Biochemist: The target is a chorismate mutase domain-containing protein, possibly just one domain of it: MRLDEIQSKTPVSDITKDIAFDKSLYQKVIKIINKRIKLGDLGAGAAKRSVIKRWKTGDRIAQGYNADLSKINLSISDVLK

The starting binder is an antibody Fv: VH: QVQLVQSGAEVKKPGSSVKVSCKASGGTSETDSFSWVRQAPGQGLEWMGWIHIHNGNTNYAQKFQGRVIITADESSNTAYMELNSLKSEDTAVYYCAKLVWIDDDDDDDDDLDAETIWGQGTMVTVSS VL: DIVLTQTPLSLPVSLGDQASISCRSSQSLLDDNSILGLHWYLQKPGQSPKLLIYKISNRASGVPDRFSGSGSGTDFTLKISRVEAEDLGVYFCSQLGYDLVLTFGAGTKLELK

This is the structural model for those sequences.
């Protein structure tokens, strides 16, 4: 198992299950993913599609977004800092 | 205005290699990338690969994987494309293209926007 | 893997004609599949491609208003209301994927009858 594969599987934080995922947080998530796209992270496009799909279908549960971010070695915590 | 200047035309024999340079004017950004695109005579445009000049990461089209090497020198704002084991089918004009992101510091702007700037092209002819 | 299919590949015209060029993508180019939407380039002999239309319908700086782009999703069209001699050349549609791969149509040669 490669080091970057291990890092890309950052576990979902339990604290995210109580966070309301509002439009402000959605916009911050999109911004951080866009930065990864600009840096050539080949997985960032897929993450963006998953995040947009969740938002458009009305999903407001942070755990799913955190899972999408974990595919590119990010978390909701990274977005909130 | 950013301009890309490529190295001059080359005539090569089959089995040899060619290395084309592309120097960009202006400043650099950590998100800058250069693509290489070729066009055989009378044919369309074919993407070969890109490099991010700041971190050196590359992505190659599968057709060229193993034959193309794209490198960069951030200090001189220059990208290079080396194509090995040349065949007559590799005769083409080789373009570099720089992807420059338009800054979106606006808090409400979540759209990506970019400009693609092309070099003048480098003719590489492969003949015996 | 987005594939752009242009039709026609050759479009013979007389000066003053209206011209229409089609580009069809294998997948929708809405925000979640393409970064910049569809671009159109004009390439004249011996020159690099020059941007004509960006983001489907926006004319690049200096491009005359006889050029217009339209479309959505998978189907896109470039129209020239009155062809002039300076418009002759090869037209390419293009898009930029989220993997930063540039994709091109095969080109449409606009040429005199």
């Amino acid at each position: 198992m490669r080091l970057d594969e291990i890092q890309s599987k950052t576990p979902v934080s339990d604290i995210t299950k109580d966070i309301a995922f509002d439009k402000s947080l959605y916009q911050k998530v999109i911004k951080i993913i866009n930065k990864r796209i600009k840096l050539g992270d080949l997985g960032a496009g897929a993450a963006k599609r998953s995040v947009i799909k969740r938002w458009k279908t009305g999903d407001r549960i942070a755990q799913g977004y955190n899972a999408d971010l974990s595919k590119i070695n990010l978390s909701i915590s990274d977005v909130l800092k | 205005q950013v301009q890309l200047v490529q190295s001059g035309a080359e005539v090569k024999k089959p089995g040899s290699s060619v290395k084309v340079s592309c120097k960009a004017s202006g400043g650099t950004s950590e998100t800058d990338s250069f693509s290489w695109v070729r066009q055989a005579p009378g044919q369309g445009l074919e993407w070969m690969g890109w490099i991010h000049i700041h971190n050196g990461n590359t992505n190659y089209a599968q057709k060229f994987q193993g034959r193309v090497i794209i490198t960069a020198d951030e200090s001189s704002n220059t990208a290079y494309m080396e194509l090995n084991s040349l065949k007559s089918e590799d005769t083409a004009v080789y373009y570099c293209a720089k992807l420059v992101w338009i800054d979106d510091d606006d808090d409400d702007d979540d759209d990506l926007d970019a400009e693609t700037i092309w070099g003048q092209g480098t003719m590489v002819t492969v003949s015996s | 893997d987005i594939v752009l299919t242009q039709t026609p590949l050759s479009l013979p015209v007389s000066l003053g004609d209206q011209a229409s060029i089609s580009c069809r993508s294998s997948q929708s180019l809405l925000d979640d599949n393409s970064i910049l939407g569809l671009h159109w380039y004009l390439q004249k002999p011996g020159q690099s491609p020059k941007l004509l239309i960006y983001k489907i319908s926006n004319r690049a700086s200096g491009v005359p208003d006889r050029f217009s782009g339209s479309g959505s999703g998978t189907d896109f069209t470039l129209k020239i209301s009155r062809v002039e001699a300076e418009d002759l050349g090869v037209y390419f549609c293009s898009q930029l994927g989220y993997d930063l791969v540039l994709t091109f149509g095969a080109g449409t040669k606009l040429e005199l009858k």

Where does it sit?

Structural biologist: Against helical target residues, including I37, K38 and L39, and a loop containing G40 and L42. Numbering is sequential along each chain; binder residues carry VH or VL, and unprefixed residues are the target's. Every structure and binding outcome here is computed, not measured.

Biochemist: The first step is VH N59H. What happens?

Structural biologist: VH N59, in CDR-H2, only grazes L42. Predicted binding is unchanged. Histidine rests against L42 more fully, apparently to little benefit, so the starting design remains the reference, our best so far.

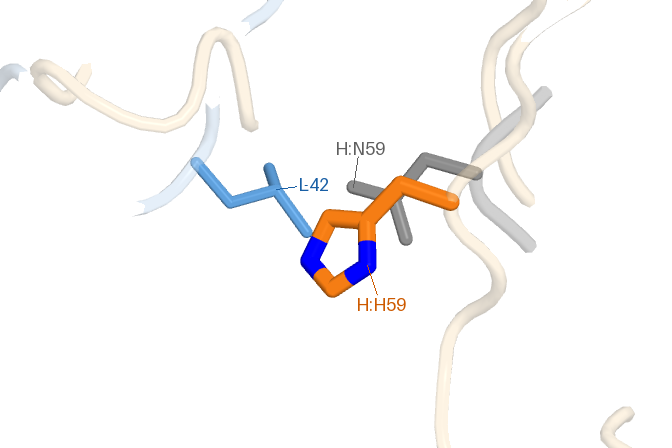
VH N59H beside L42, with the old side chain gray, the new one orange and target residues blue. These views use one predicted model apiece and draw its polar contacts as dashes; the discussion ignores those that don't recur across predictions.

Biochemist: What about VH H52Y with VH N57D?

Structural biologist: In CDR-H2, VH H52 lies against L39 and G40 and hydrogen-bonds to the G40 backbone; VH N57 has no steady contact. The pair gives a predicted loss and is dropped. No reliable pose emerges, so contacts cannot say which mutation is responsible.

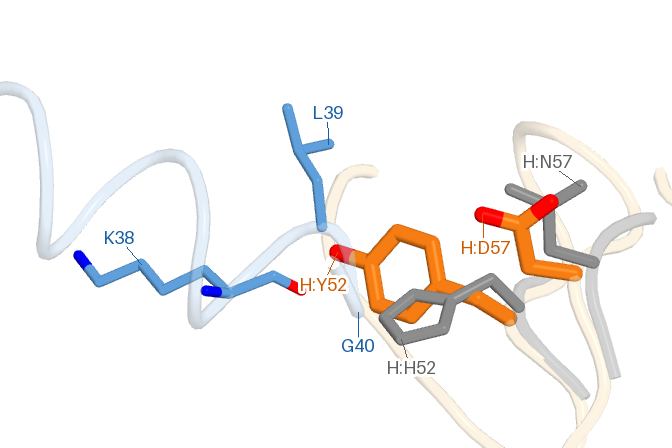
VH H52Y and VH N57D near K38, L39 and G40, with the variant laid onto the earlier pose.

Biochemist: And VL L100K, in CDR-L3?

Structural biologist: VL L100 brushes I37 and G40. The prediction stays level, and the reference stands. Lysine brushes the same residues. Elsewhere, CDR-H2 gains hydrogen bonds to the target backbone while VH E30 loses its salt bridge to K35, changes that may offset each other.

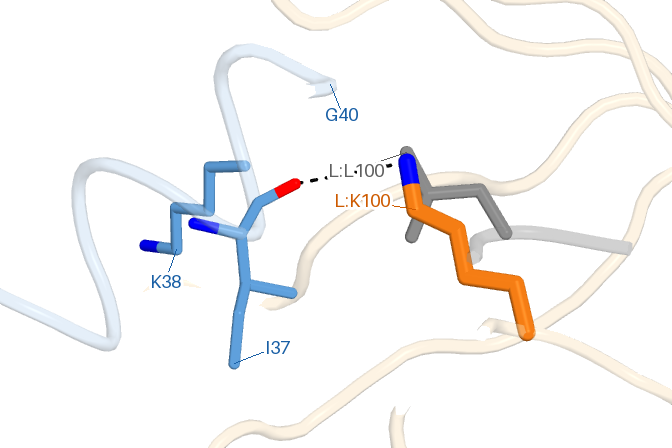
VL L100K with I37, K38 and G40.

Biochemist: How does VL L100F compare?

Structural biologist: Replacing that same lightly touching leucine brings a predicted gain, and this becomes the reference. Phenylalanine packs against I37 and L42, probably because its larger ring spans both hydrophobic side chains. VH H52 and VH N57 also gain hydrogen bonds to the L39 and G40 backbone, but lysine produced those too, making the packing the likelier explanation.

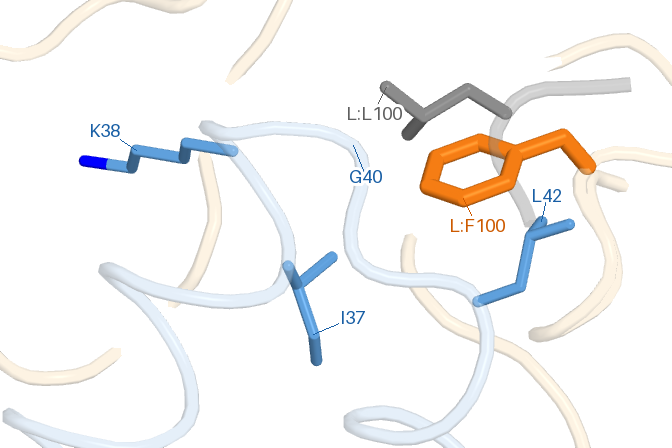
VL L100F with I37, K38, G40 and L42.

Biochemist: What do VH T31A and VL D31S do together?

Structural biologist: VH T31, in CDR-H1, rests on K38, while VL D31, in CDR-L1, skims I52 and K56. The result is a predicted loss, so neither is kept. Alanine has no steady contact, serine skims only I52, and VH H52 loses its bond to G40. Either reduced packing or removing a negative charge near K56 could contribute.

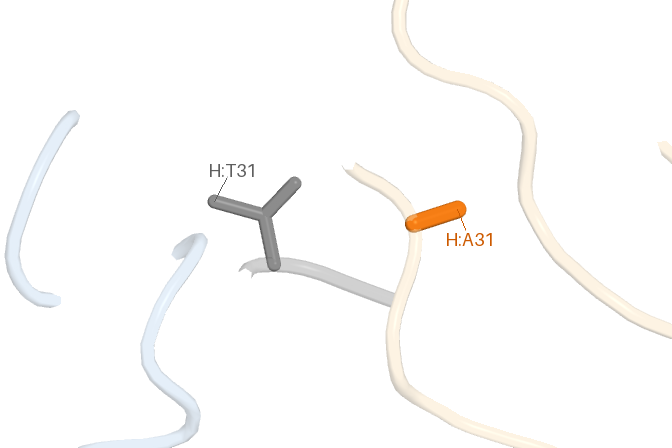
VH T31A, with the old binder laid onto the new pose and no target residue close enough to draw.

Biochemist: Next, VH V100I with VL F100L?

Structural biologist: VH V100, in CDR-H3, makes no consistent contact; VL F100 spans I37 and L42. A predicted loss follows, and the reference holds. Isoleucine finds no partner, and leucine again merely brushes I37 and G40. Given the earlier single mutation, losing the ring is the probable cause.

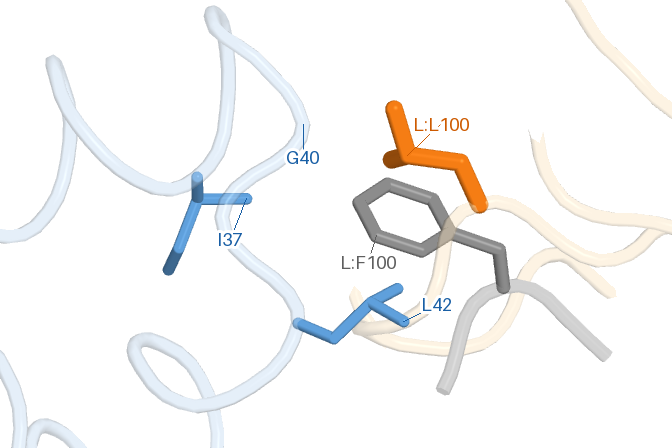
VL F100L with I37, G40 and L42.

Biochemist: What about the neighbours, VL Y98L and VL D99Y?

Structural biologist: VL Y98 lies against I37, G45 and K48, and VL D99 just reaches L42. Together the mutations yield a predicted gain and are carried forward. Leucine keeps the G45 contact, the new tyrosine packs against L42, and VL I35 now meets I37. An aromatic ring plausibly suits L42 better than a carboxylate does, though neither mutation is isolated.

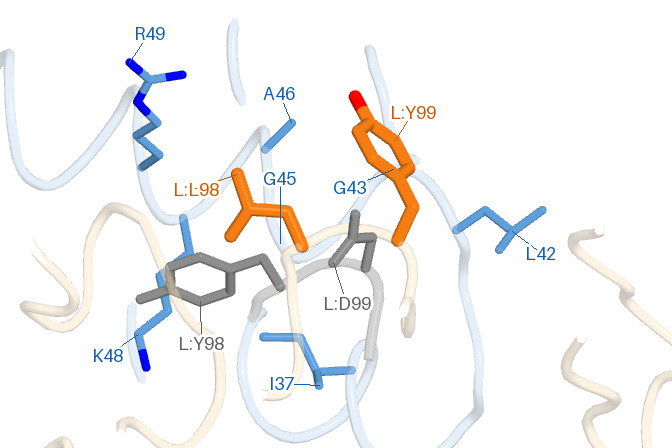
VL Y98L and VL D99Y among target residues including I37, L42, G45 and K48.

Biochemist: And VH E30Q with VL I35L?

Structural biologist: VH E30, in CDR-H1, contacts L39, and VL I35, in CDR-L1, contacts I37. This is a predicted gain, giving a new reference. Glutamine only grazes K38 and L39, while leucine stays on I37. Its different branching might fit better, but the contacts do not explain the gain.

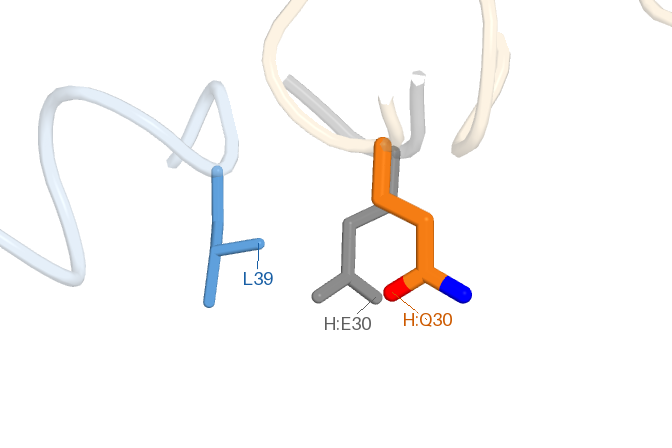
VH E30Q beside L39.

Biochemist: What follows from VL Y99D and VL F100L?

Structural biologist: Both rings touch L42, and VL F100 also covers I37 and G40. Replacing them produces a predicted loss, so they stay. Aspartate has no steady contact, leucine retains only I37, and VH W101 and VH L112 slip off I37. New salt bridges, VH D103 to K38 and VL D32 to K56, apparently cannot make up for the lost hydrophobic packing.

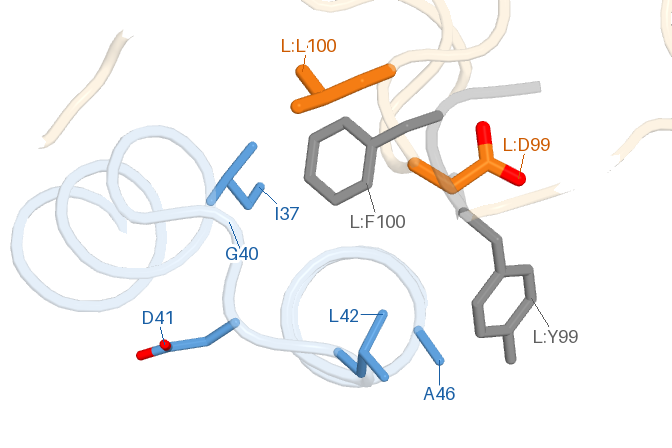
VL Y99D and VL F100L with I37, G40, D41, L42 and A46.

Biochemist: How does VH L99P fare?

Structural biologist: This CDR-H3 leucine has no stable target contact. There is neither a predicted gain nor a loss, and leucine is retained. Proline makes no contact either, which may explain the tolerance, although VH W101 leaves I37 and VH N55 gains a bond to the G40 backbone.

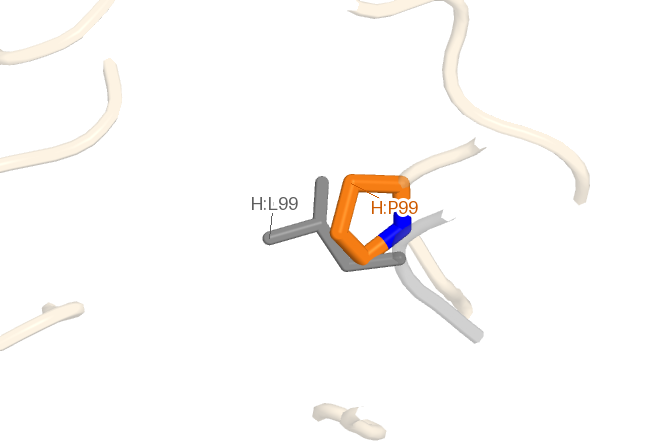
VH L99P, with no target residue close enough to draw.

Biochemist: And VH D108E, further along that loop?

Structural biologist: VH D108 has no regular partner on the target. Predicted binding holds steady, as does the reference. Glutamate keeps the charge and adds length, but seemingly finds nothing to hold.

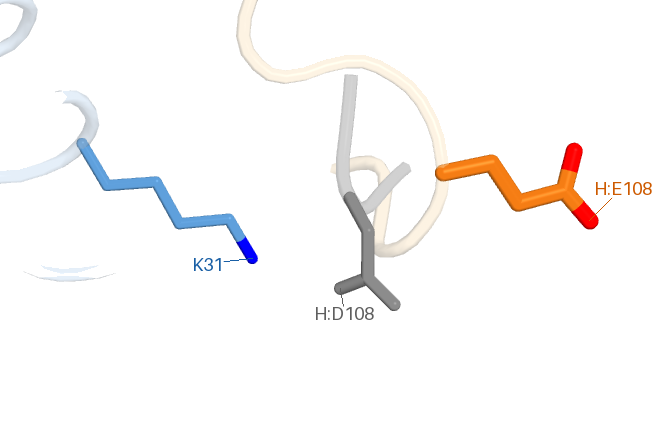
VH D108E near K31.

Biochemist: What if VH Q30E accompanies VH D108E?

Structural biologist: VH Q30 skims K38 and L39, and VH D108 is unengaged. The prediction is again about even, so neither is adopted. VH E30 settles back on L39, while VH E108 stays free. Since restoring VH E30 costs nothing evident, VL I35L probably accounts for the earlier paired gain.

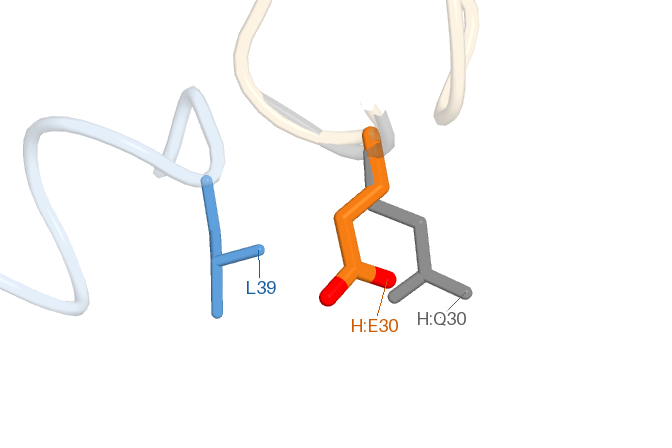
VH Q30E beside L39.

Biochemist: What does VH N55D do?

Structural biologist: VH N55, in CDR-H2, hydrogen-bonds to the L39 backbone. The predicted loss is large, and asparagine stays. Aspartate has no steady contact; VH H52 loses its K38 backbone bond and L39 packing, and VH T31 leaves K38. Asparagine's amide can donate a hydrogen bond, whereas aspartate's carboxylate cannot. A negative charge facing backbone carbonyls probably unsettles the whole patch, despite new contacts elsewhere.

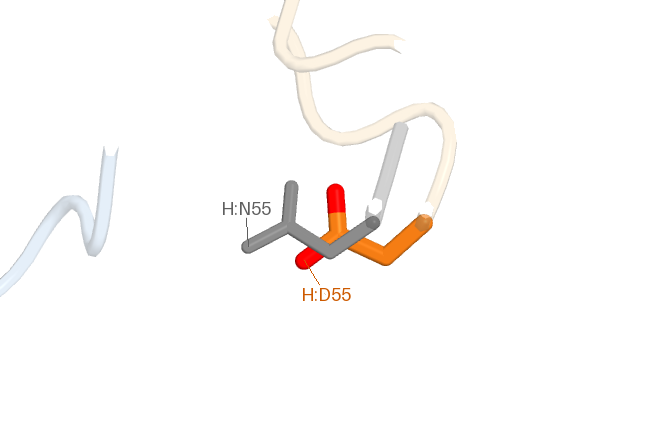
VH N55D, with the old binder laid onto the new pose and no target residue close enough to draw.

Biochemist: How about VH D108E with VH T116H?

Structural biologist: Neither CDR-H3 residue consistently meets the target. The step is neutral in the prediction, leaving the reference in place. Glutamate just reaches K31 and histidine has no steady partner, so both positions seem peripheral.

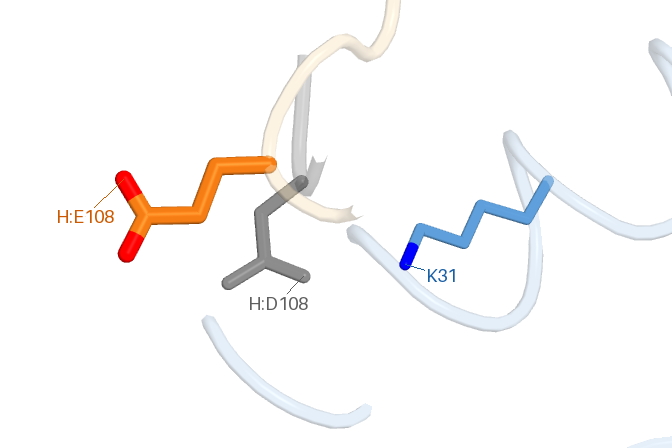
VH D108E near K31.

Biochemist: And VH H52Y alone?

Structural biologist: VH H52 now hydrogen-bonds to the backbone of K38, L39 and G40, and packs against L39 and G40. The mutation brings a predicted loss and is discarded. Tyrosine preserves the packing but not those bonds, and VH N55 loses its bond to L39. Histidine's compact ring probably positions its nitrogens in a way tyrosine's distant hydroxyl cannot imitate.

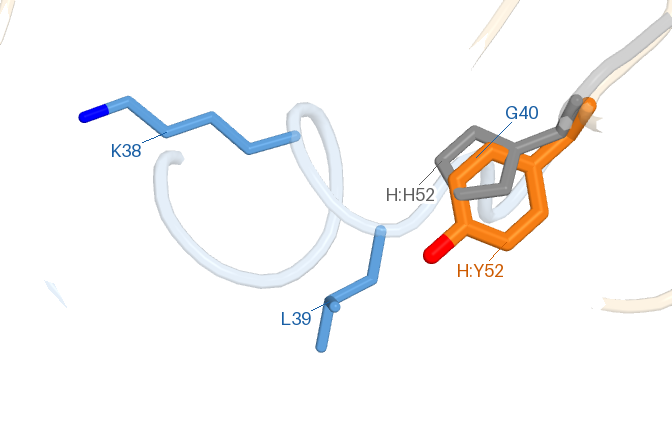
VH H52Y with K38, L39 and G40.

Biochemist: What about VH W101R with VH L112I?

Structural biologist: Both CDR-H3 residues press against I37 and K38, and VH L112 also meets N34. A large predicted loss results, so the reference is kept. The pose is too uncertain to assign contacts. Arginine near K38 could be repelled, and isoleucine's branching could disturb packing, but their effects cannot be separated.

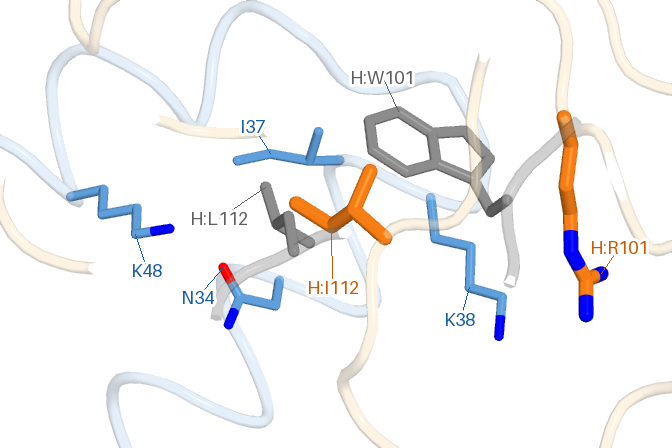
VH W101R and VH L112I with N34, I37, K38 and K48.

Biochemist: And VH Q30E with VH L99P?

Structural biologist: VH Q30 lightly touches K38 and L39; VH L99 has no steady contact. Predicted binding is much the same, and neither is carried forward. Glutamate makes the same light touches and proline remains unengaged, though VH W101 again leaves I37. Both positions appear to contribute little directly.

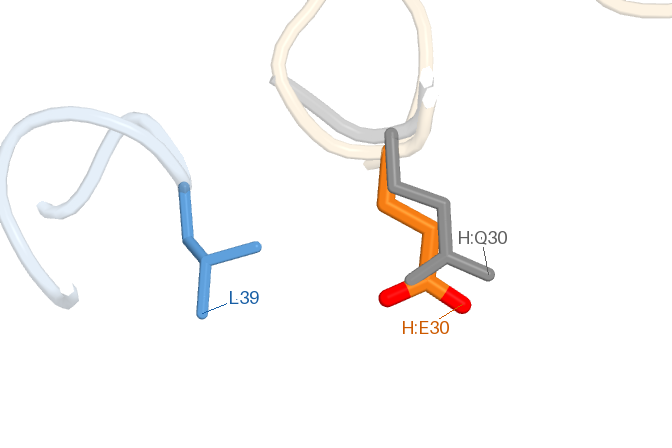
VH Q30E beside L39.

Biochemist: Which design comes out best overall?

Structural biologist: The one carrying VH E30Q, VL I35L, VL Y98L, VL D99Y and VL L100F. It shows a large predicted gain over the start, with a confidently modelled interface. Its sequence is: VH: QVQLVQSGAEVKKPGSSVKVSCKASGGTSQTDSFSWVRQAPGQGLEWMGWIHIHNGNTNYAQKFQGRVIITADESSNTAYMELNSLKSEDTAVYYCAKLVWIDDDDDDDDDLDAETIWGQGTMVTVSS VL: DIVLTQTPLSLPVSLGDQASISCRSSQSLLDDNSLLGLHWYLQKPGQSPKLLIYKISNRASGVPDRFSGSGSGTDFTLKISRVEAEDLGVYFCSQLGLYFVLTFGAGTKLELK

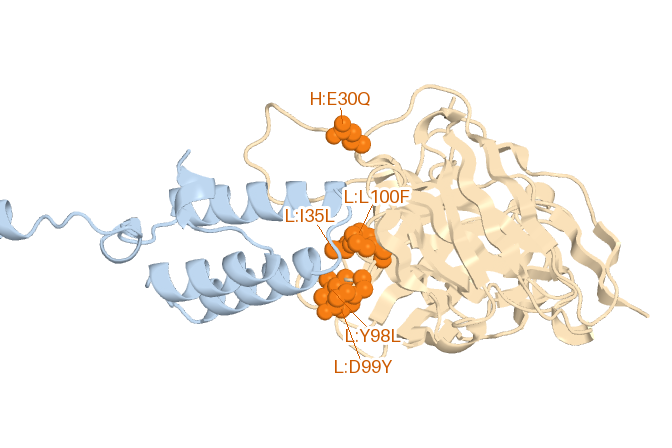
The final complex, with the target pale blue, the binder pale orange and side chains that differ from the start as orange spheres.

Biochemist: So what does this target want from a binder?

Structural biologist: The predictions favor hydrophobic cover over I37 and L42. The clearest case is the aromatic ring of VL F100, supported by VL Y99 on L42, VL L35 on I37 and VL L98 on nearby G45 and R49, though those arrive in paired mutations. VH W101 and VH L112 supply bulky nonpolar surfaces against I37 and K38.

They also favor compact hydrogen-bonding side chains along the backbone from K38 to G40, especially VH H52 and VH N55. Avoid tyrosine at the former, aspartate at the latter, and the combination of VH W101R with VH L112I. Although the site is rich in lysine, extra salt bridges do not appear to replace this packing and backbone recognition. VH positions 30, 59, 99, 108 and 116 look more forgiving, at least for the substitutions tried.